Redesigning an antibody Fv against a halobacterial output domain-containing protein

The target is the halobacterial output domain-containing protein from Halobacteriales, and the binder is an antibody Fv made of VH and VL.

Target sequence: MGGETLRRAGIRLEEASETVENGLISKRLARLADQCRSLADRDPDADQLARLETTIRSASRRLDGDVAVTVRRAGQDVVVYRDQRE

Starting binder, the first incumbent: VH: QVQLVQSGAEVRKPGASVTVSCKTSGYTFTDNPIVWVRQAPGQGLEWMGVISPSSGDSYFAQKFKGRVTLTRDTSTSTVFMELSSLRSDDTAIYYCARATPYSAYSYTHLTLRFWGQGTLVTVSS VL: DIVMTQSPLSLPVTPGEAASISCRSSQSLLLSSGNIFFDWYLQKPGQSPQLLIYLVSDRKTGVPHRFSGSGSGTEFTLKISRVEAEDVGVYYCMQSTKPYTFGQGTKVEIK

Backbone model:
Amino acid sequence: MGGETLRRAGIRLEEASETVENGLISKRLARLADQCRSLADRDPDADQLARLETTIRSASRRLDGDVAVTVRRAGQDVVVYRDQRE
Amino acid sequence: QVQLVQSGAEVRKPGASVTVSCKTSGYTFTDNPIVWVRQAPGQGLEWMGVISPSSGDSYFAQKFKGRVTLTRDTSTSTVFMELSSLRSDDTAIYYCARATPYSAYSYTHLTLRFWGQGTLVTVSS
Amino acid sequence: DIVMTQSPLSLPVTPGEAASISCRSSQSLLLSSGNIFFDWYLQKPGQSPQLLIYLVSDRKTGVPHRFSGSGSGTEFTLKISRVEAEDVGVYYCMQSTKPYTFGQGTKVEIK
Repeated sequence: MGGETLRRAGIRLEEASETVENGLISKRLARLADQCRSLADRDPDADQLARLETTIRSASRRLDGDVAVTVRRAGQDVVVYRDQRE
Repeated sequence: QVQLVQSGAEVRKPGASVTVSCKTSGYTFTDNPIVWVRQAPGQGLEWMGVISPSSGDSYFAQKFKGRVTLTRDTSTSTVFMELSSLRSDDTAIYYCARATPYSAYSYTHLTLRFWGQGTLVTVSS
Repeated sequence: DIVMTQSPLSLPVTPGEAASISCRSSQSLLLSSGNIFFDWYLQKPGQSPQLLIYLVSDRKTGVPHRFSGSGSGTEFTLKISRVEAEDVGVYYCMQSTKPYTFGQGTKVEIK
């Protein structure tokens, strides 16, 4: 089972980070992608996952078009991952 | 912007070795694995192996174990692929590609977003 | 190893027509988590491969919406709703669930 769902979120966030033109937003998305990969390796607790989801959702609200859809899908991946572990 | 620039075309005789370099720029070198894929003339894509630039750890397709070595030089942000005991059917274009980062324990779950321009290696007697 | 089998291997099309490319895996790519690590790549004449679609159905940003991917389990499809001249080249599916395996490629060309 592992962290495949959380790594999926990481893939989506990295795609988004490479796509957005705003350097600050790009850096933020790249850090979120790194966080997904790191947490997938370390068996995160529910509070860590909830904070990650909230941060991803907040980032998505600053975006439009296809990139916003990609970031929202990553947020949903975190929700799915949390549910899978219950 | 992310770039992968490969070394130039090579000609070798059977039994020799060849090294192809892949110099990266536009991102933090140690953040992403580098995958090597080859394409024989008129043929499809065939993966060869993957290297983690941070650790130097590598994983190879079974077909190439024992003949392929992947190394890197972090000071120049460059990955090297050496293929030894060359045969005529090793004639191919060799590509490096930057993959989505993964954990040190997994060489799977990858998407190949950025590709080098390819390096033709010709093996002929 | 997981074998990826594409069909058709050659697909001549008239500009404006729809095109459909199938890829079948020798074993299910669907993980118990619901994840599928499956991509489509396009190699235009004389160029390196480029990513079109990742995670079965997610378009890489900048890829036109006429490209769509779908599938699950062992069966995957790439559709091009209205082929344009710039879409010619060889399309490859790839799985990365158990290392990497490419399909043999589907050559799309203008007839």

The structures here are computed, and so is every outcome: each is a predicted change in binding, not something measured. Residues are numbered sequentially along each chain.

Round 1. Predict the direction in which S to K at position 33 of VL, in CDR-L1, shifts affinity for the target.

Result: Neither direction; predicted affinity is likely unchanged, and the incumbent stays. S33 makes a backbone H-bond to the target's Q84. K33 keeps that bond and adds side-chain packing on M1 and Q84. The shared bond doesn't depend on the side chain, which may be why the swap matters so little.

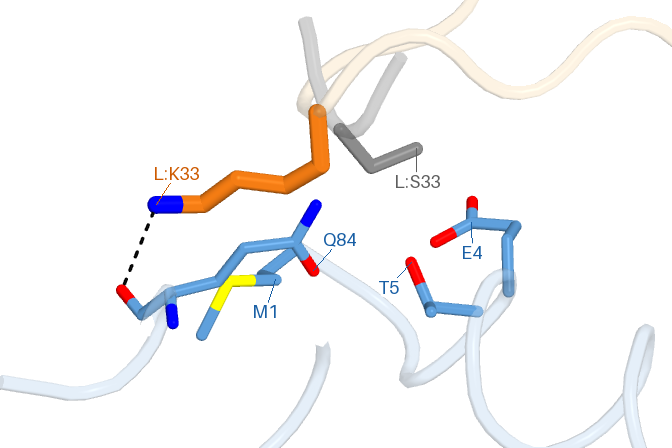
VL S to K at position 33, with target residues M1, E4, T5 and Q84; the old side chain is gray, the new one orange and the target blue. Here and below, any dashes link polar atoms that lie close in one sampled model; some don't hold up in repeat predictions, and the text doesn't count them.

Round 2. Does Y to H at position 54 of VL, a framework residue, help or hurt?

Result: It hurts, by prediction, so Y54 stays. In the incumbent, Y54 packs on the target's I11 and E15. The model can't place the H54 variant with confidence, so its contacts can't be read. Histidine's ring is smaller and more polar than tyrosine's, and probably covers I11 less well.

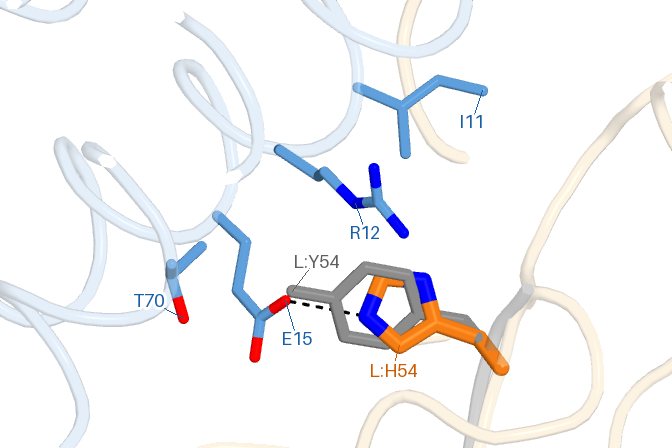
VL Y to H at position 54, with target residues I11, R12, E15 and T70.

Round 3. Would the S to W variant at position 103 of VH, in CDR-H3, hurt the binder's predicted grip on the target?

Result: Yes, it would weaken predicted binding, and the incumbent is kept. S103 only grazes the target's R7 and D41, so little contact is at stake. The W103 variant has no reliable predicted placement. Tryptophan is far bulkier than serine, and a lack of room for it is a plausible cause.

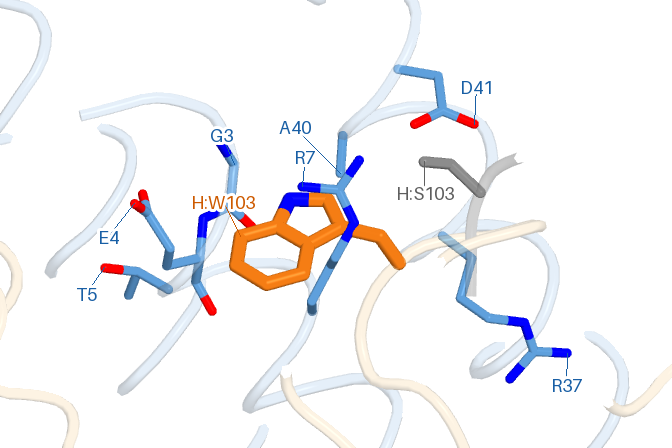
VH S to W at position 103, laid onto the earlier design's pose, with target residues G3, E4, T5, R7, R37, A40 and D41.

Round 4. Predict the direction in which R to Q at position 113 of VH, in CDR-H3, shifts affinity for the target.

Result: Downward; predicted affinity likely drops, and R113 remains. This arginine packs on the target's E15 and E18 and forms salt bridges with both. Glutamine is polar but uncharged, so it can't form a salt bridge, and that loss likely accounts for the result. The variant's own pose is too uncertain to show what Q113 does instead.

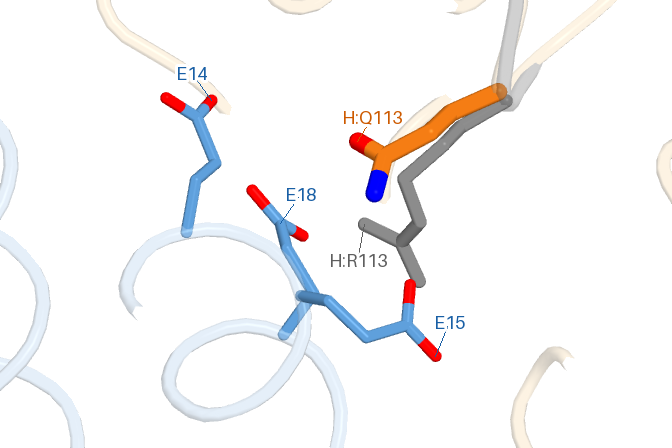
VH R to Q at position 113, laid onto the earlier design's pose, with target residues E14, E15 and E18.

Round 5. Three mutations arrive together: S to R at position 103 of VH, in CDR-H3, and in VL, Y to R at position 54 and L to F at position 55, the latter in CDR-L2. Do they help or hurt?

Result: They hurt, by prediction, and none is carried forward. The incumbent's S103 lightly touches R7 and D41, Y54 packs on I11 and E15, and L55 packs on R8 and R12. None of the three replacements is placed confidently. Two of them bring positive charge to a region that already holds target arginines, which may contribute, but the trio can't be split into separate effects.

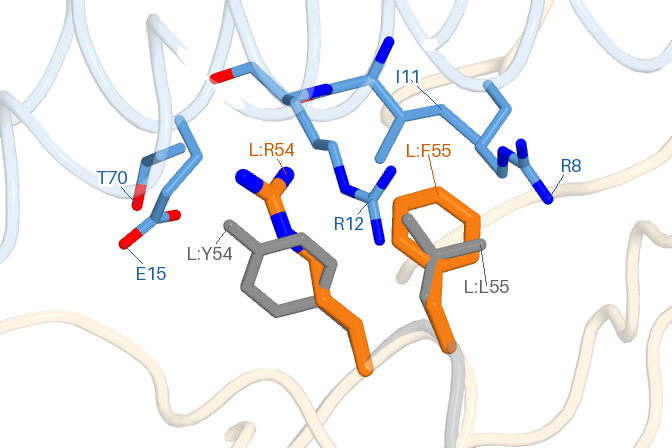
VL Y to R at position 54 and L to F at position 55, laid onto the earlier design's pose, with target residues R8, I11, R12, E15 and T70.

Round 6. Would the Y to K variant at position 54 of VL hurt the binder's predicted grip on the target?

Result: Yes, predicted binding weakens, and the incumbent keeps Y54. The tyrosine's packing on I11 and E15 is again what is at risk, and the model offers no trustworthy pose for K54. Lysine could in principle attract E15, but it has no aromatic ring to lay against I11, and the ring seems to count for more.

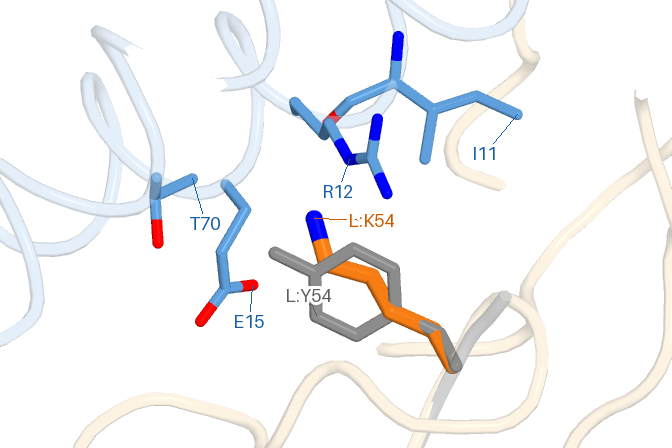
VL Y to K at position 54, laid onto the earlier design's pose, with target residues I11, R12, E15 and T70.

Round 7. Predict the direction in which N to T at position 35 of VL, in CDR-L1, shifts affinity for the target.

Result: Upward; predicted affinity likely rises, and T35 joins the incumbent. N35 packs on the target's E4 and R8 and H-bonds to T5 and R8. T35 keeps the packing and the H-bond to R8 but loses the contacts with E4 and T5. Fewer contacts come with a better prediction, so the contacts don't explain this gain.

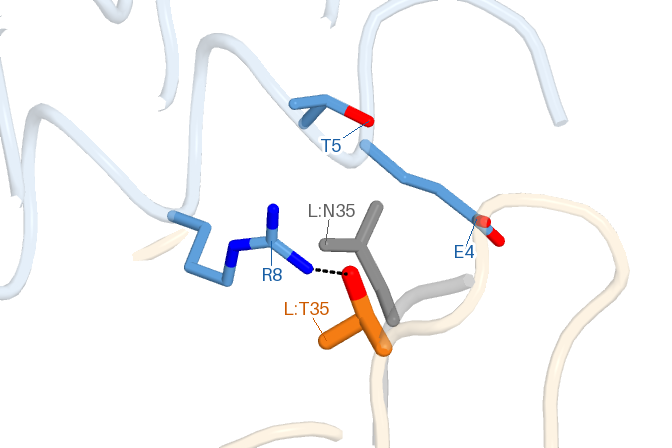
VL N to T at position 35, with target residues E4, T5 and R8.

Round 8. Does Y to K at position 105 of VH, in CDR-H3, help or hurt?

Result: Neither, by prediction, and the incumbent stays. Y105 has only a slight contact with the target's R7 and D41, and K105 has no steady contact at all. A side chain that does so little at the interface probably has little to lose.

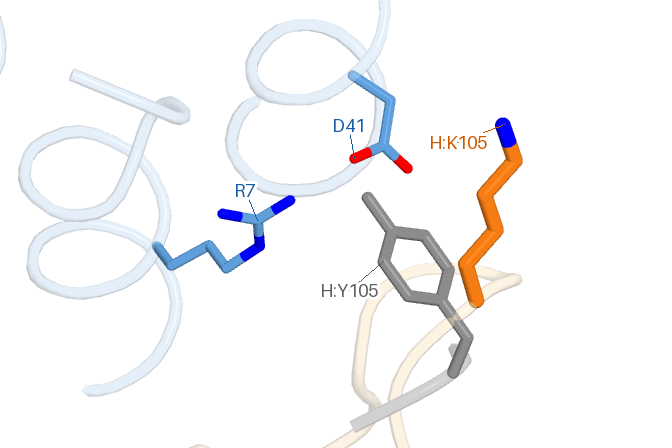
VH Y to K at position 105, with target residues R7 and D41.

Round 9. Three mutations come together: R to Y at position 113 and F to R at position 114 of VH, both in CDR-H3, and K to H at position 60 of VL, in CDR-L2. Would this variant hurt the binder's predicted grip on the target?

Result: Yes, it would weaken predicted binding by a large margin, and all three are dropped. R113 forms salt bridges with E15 and E18, packs on E15 and H-bonds to T19. F114 packs on E18, while K60 merely brushes E15. No replacement has a confident position. Losing the positive charge at 113 fits the drop, as it did with glutamine, though the three effects can't be separated.

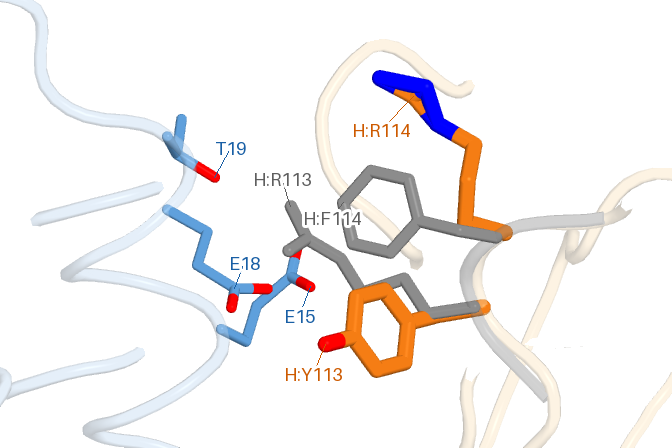
VH R to Y at position 113 and F to R at position 114, laid onto the earlier design's pose, with target residues E15, E18 and T19.

Round 10. Predict the direction in which S to L at position 57 of VL, in CDR-L2, shifts affinity for the target.

Result: Downward; predicted affinity likely drops, and S57 stays. Serine and leucine both make only a marginal contact with the target's R73. Elsewhere, VL S33 loses its side-chain H-bond to E4. That loss may contribute, but the contacts at position 57 itself don't explain the result.

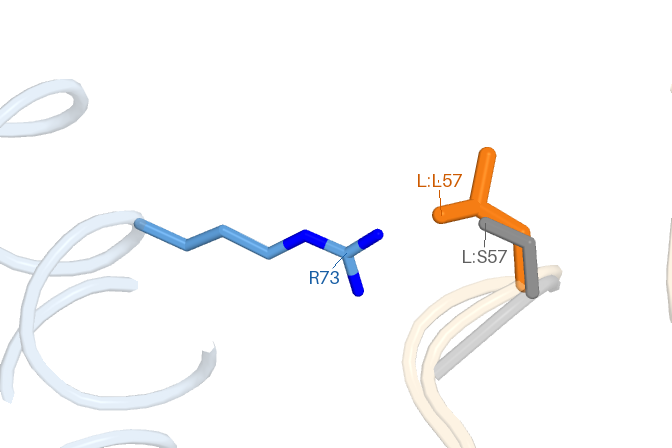
VL S to L at position 57, with target residue R73.

Round 11. Three more mutations are combined: P to Y at position 101 of VH, in CDR-H3, and in VL, S to F at position 33 and L to Q at position 55. Do they help or hurt?

Result: They hurt badly, by prediction, and the incumbent is unchanged. P101 packs on the target's E14 and R37. S33 H-bonds to E4 through its side chain and to Q84 through its backbone, and L55 packs on R8 and R12. The variant's side chains can't be located reliably. Phenylalanine can't replace serine's side-chain H-bond, which may be part of the cost, but no single mutation can be blamed.

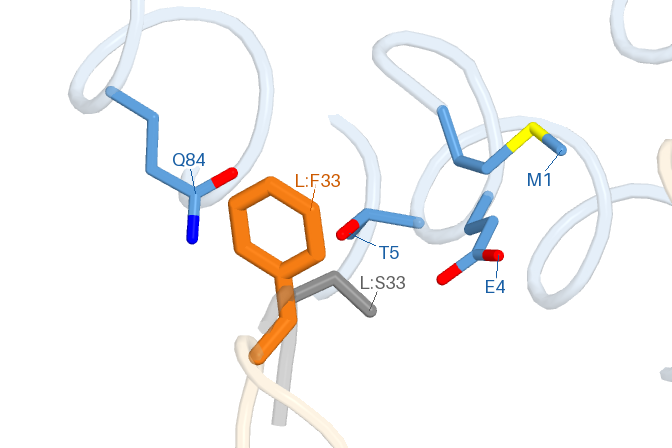
VL S to F at position 33, with target residues M1, E4, T5 and Q84.

Round 12. Would the N to H variant at position 32 of VH, in CDR-H1, hurt the binder's predicted grip on the target?

Result: No, it would improve it by a large margin, and H32 joins T35 in the incumbent. N32 has no steady contact in the incumbent's model, whereas H32 packs on the target's E14 and H-bonds to it. Histidine can carry a positive charge, which would suit a glutamate, and this may help. Elsewhere, VL S33 gains a backbone H-bond to E4, and VL T61 loses a side-chain H-bond to E15.

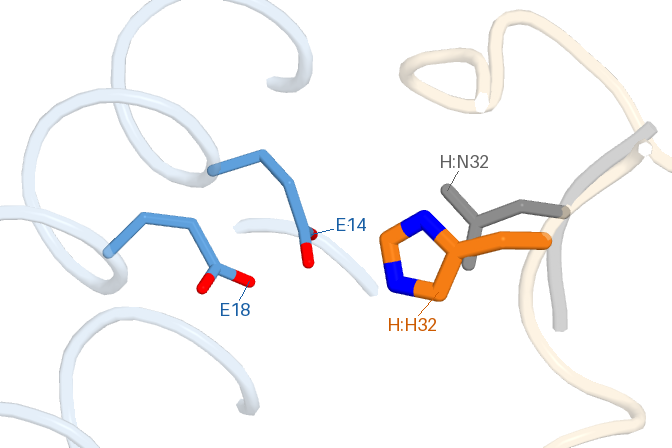
VH N to H at position 32, with target residues E14 and E18.

Round 13. Three mutations are made at once: S to T at position 103 of VH, and in VL, S to D at position 33 and K to R at position 60. Predict the direction in which they shift affinity for the target.

Result: Downward; predicted affinity likely drops far, and none is kept. T103 packs on the target's R7 just as S103 does, and R60 gains only a faint touch on E15. D33 keeps the backbone H-bond to Q84 and gains H-bonds to T5, but it puts a negative charge close to E4. That repulsion is the likeliest reason, though the trio isn't separated. VH R113 regains a salt bridge with E18 and VL T61 an H-bond to E15, yet the prediction still falls.

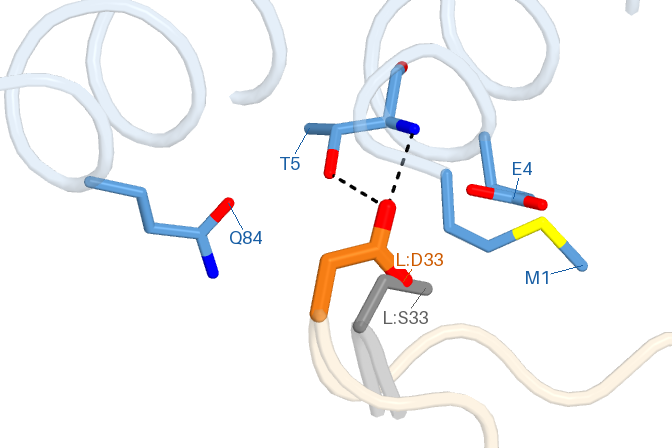
VL S to D at position 33, with target residues M1, E4, T5 and Q84.

Round 14. Three neighbors in CDR-H3 of VH change together: T to S at position 100, P to E at position 101 and Y to D at position 102. Do they help or hurt?

Result: They hurt badly, by prediction, and the incumbent stands. T100 packs on the target's I11 and E14, P101 on E14 and R37, and Y102 on R7 and I11. The replacements have no dependable pose. Two of them add negative charge near E14, a likely source of repulsion, but the share of each mutation is unknown.

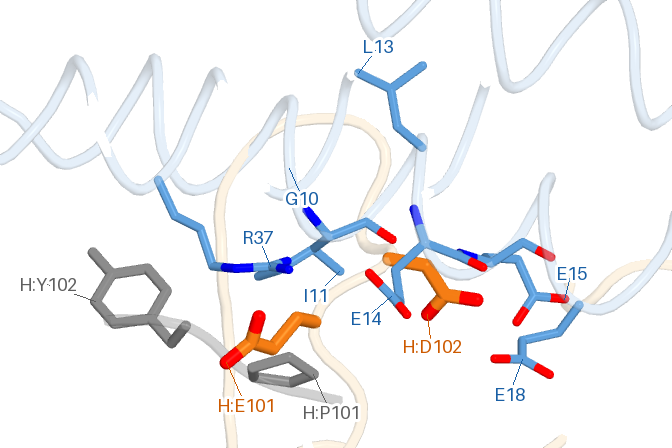
VH P to E at position 101 and Y to D at position 102, laid onto the earlier design's pose, with target residues G10, I11, L13, E14, E15, E18 and R37.

Round 15. Three CDR-H3 mutations in VH are combined: P to K at position 101, Y to K at position 105 and L to R at position 110. Would this variant hurt the binder's predicted grip on the target?

Result: No, it would improve it, and all three enter the incumbent. K101 still packs on E14 and R37 and adds a salt bridge with D34, despite sitting near the like charge of R37. K105 and R110 make no steady contact. Around them, R98 gains a salt bridge with E14, R113 one with E18, and Y102 a backbone H-bond to R7. H32 and T100 lose their packing on E14 and I11, and VL S33 its backbone H-bond to E4. Added positive charge facing an acidic surface fits the gain, but the three aren't tested apart.

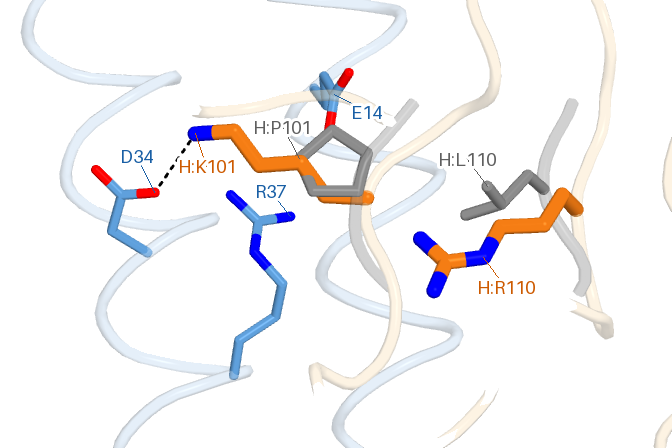
VH P to K at position 101 and L to R at position 110, with target residues E14, D34 and R37.

Round 16. Predict the direction in which T to V at position 100 of VH, in CDR-H3, shifts affinity for the target.

Result: Neither direction; predicted affinity is likely unchanged, and T100 stays. Threonine has only a slight contact with E14, while valine packs on I11. The extra nonpolar contact seems too small to move the prediction.

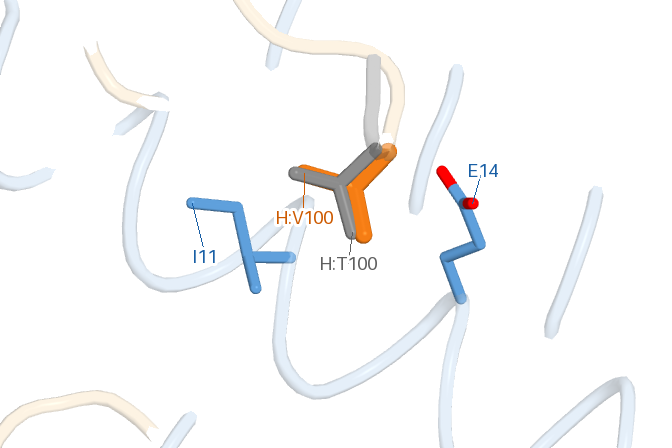
VH T to V at position 100, with target residues I11 and E14.

The overall best is therefore the incumbent from round 15. It carries H32, K101, K105 and R110 in VH and T35 in VL, and it is predicted to bind far better than the start.

Final binder: VH: QVQLVQSGAEVRKPGASVTVSCKTSGYTFTDHPIVWVRQAPGQGLEWMGVISPSSGDSYFAQKFKGRVTLTRDTSTSTVFMELSSLRSDDTAIYYCARATKYSAKSYTHRTLRFWGQGTLVTVSS VL: DIVMTQSPLSLPVTPGEAASISCRSSQSLLLSSGTIFFDWYLQKPGQSPQLLIYLVSDRKTGVPHRFSGSGSGTEFTLKISRVEAEDVGVYYCMQSTKPYTFGQGTKVEIK

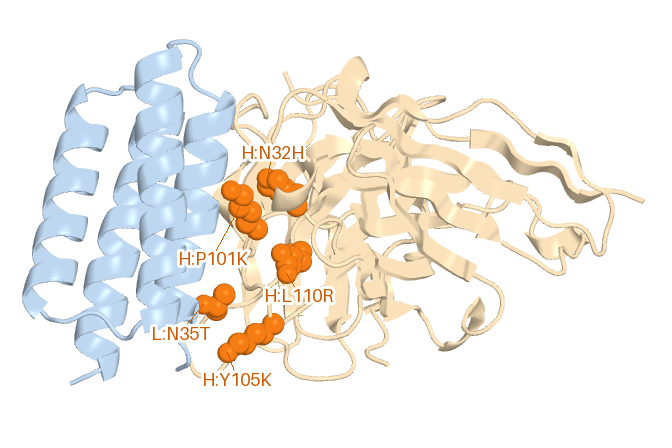
The whole final complex, with the target pale blue, the binder pale orange and the side chains that differ from the start shown as orange spheres.

What does this target want from a binder? The predictions favor positive charge in VH facing its acidic residues. R98 bridges E14 and E18, and R113 bridges E15 and E18; R113 is best left alone, since both replacements tried there do worse, one of them in a group. K101 reaches D34 and arrives with a gain, though two other mutations share the credit. Histidine at position 32 brings a large predicted gain on its own, even though its contact with E14 is absent from the final model.

In VL, the predictions favor keeping tyrosine at position 54, where its ring covers I11 and E15; histidine and lysine each do worse alone, and arginine does worse in a group. Threonine suits position 35, for reasons the contacts don't show. Position 33 tolerates serine or lysine, while aspartate beside E4 looks risky. L55, which packs on R8 and R12, is best kept, though its replacements were only tried in groups. D58 bridges R12 and R73 and was never varied, so its importance is only suggested by its contacts.

The predictions advise against negative charge near E4 or E14, and against tryptophan at position 103 of VH. At position 57 of VL, serine is preferred to leucine. Positions 100 and 105 of VH look forgiving, since single mutations there change little.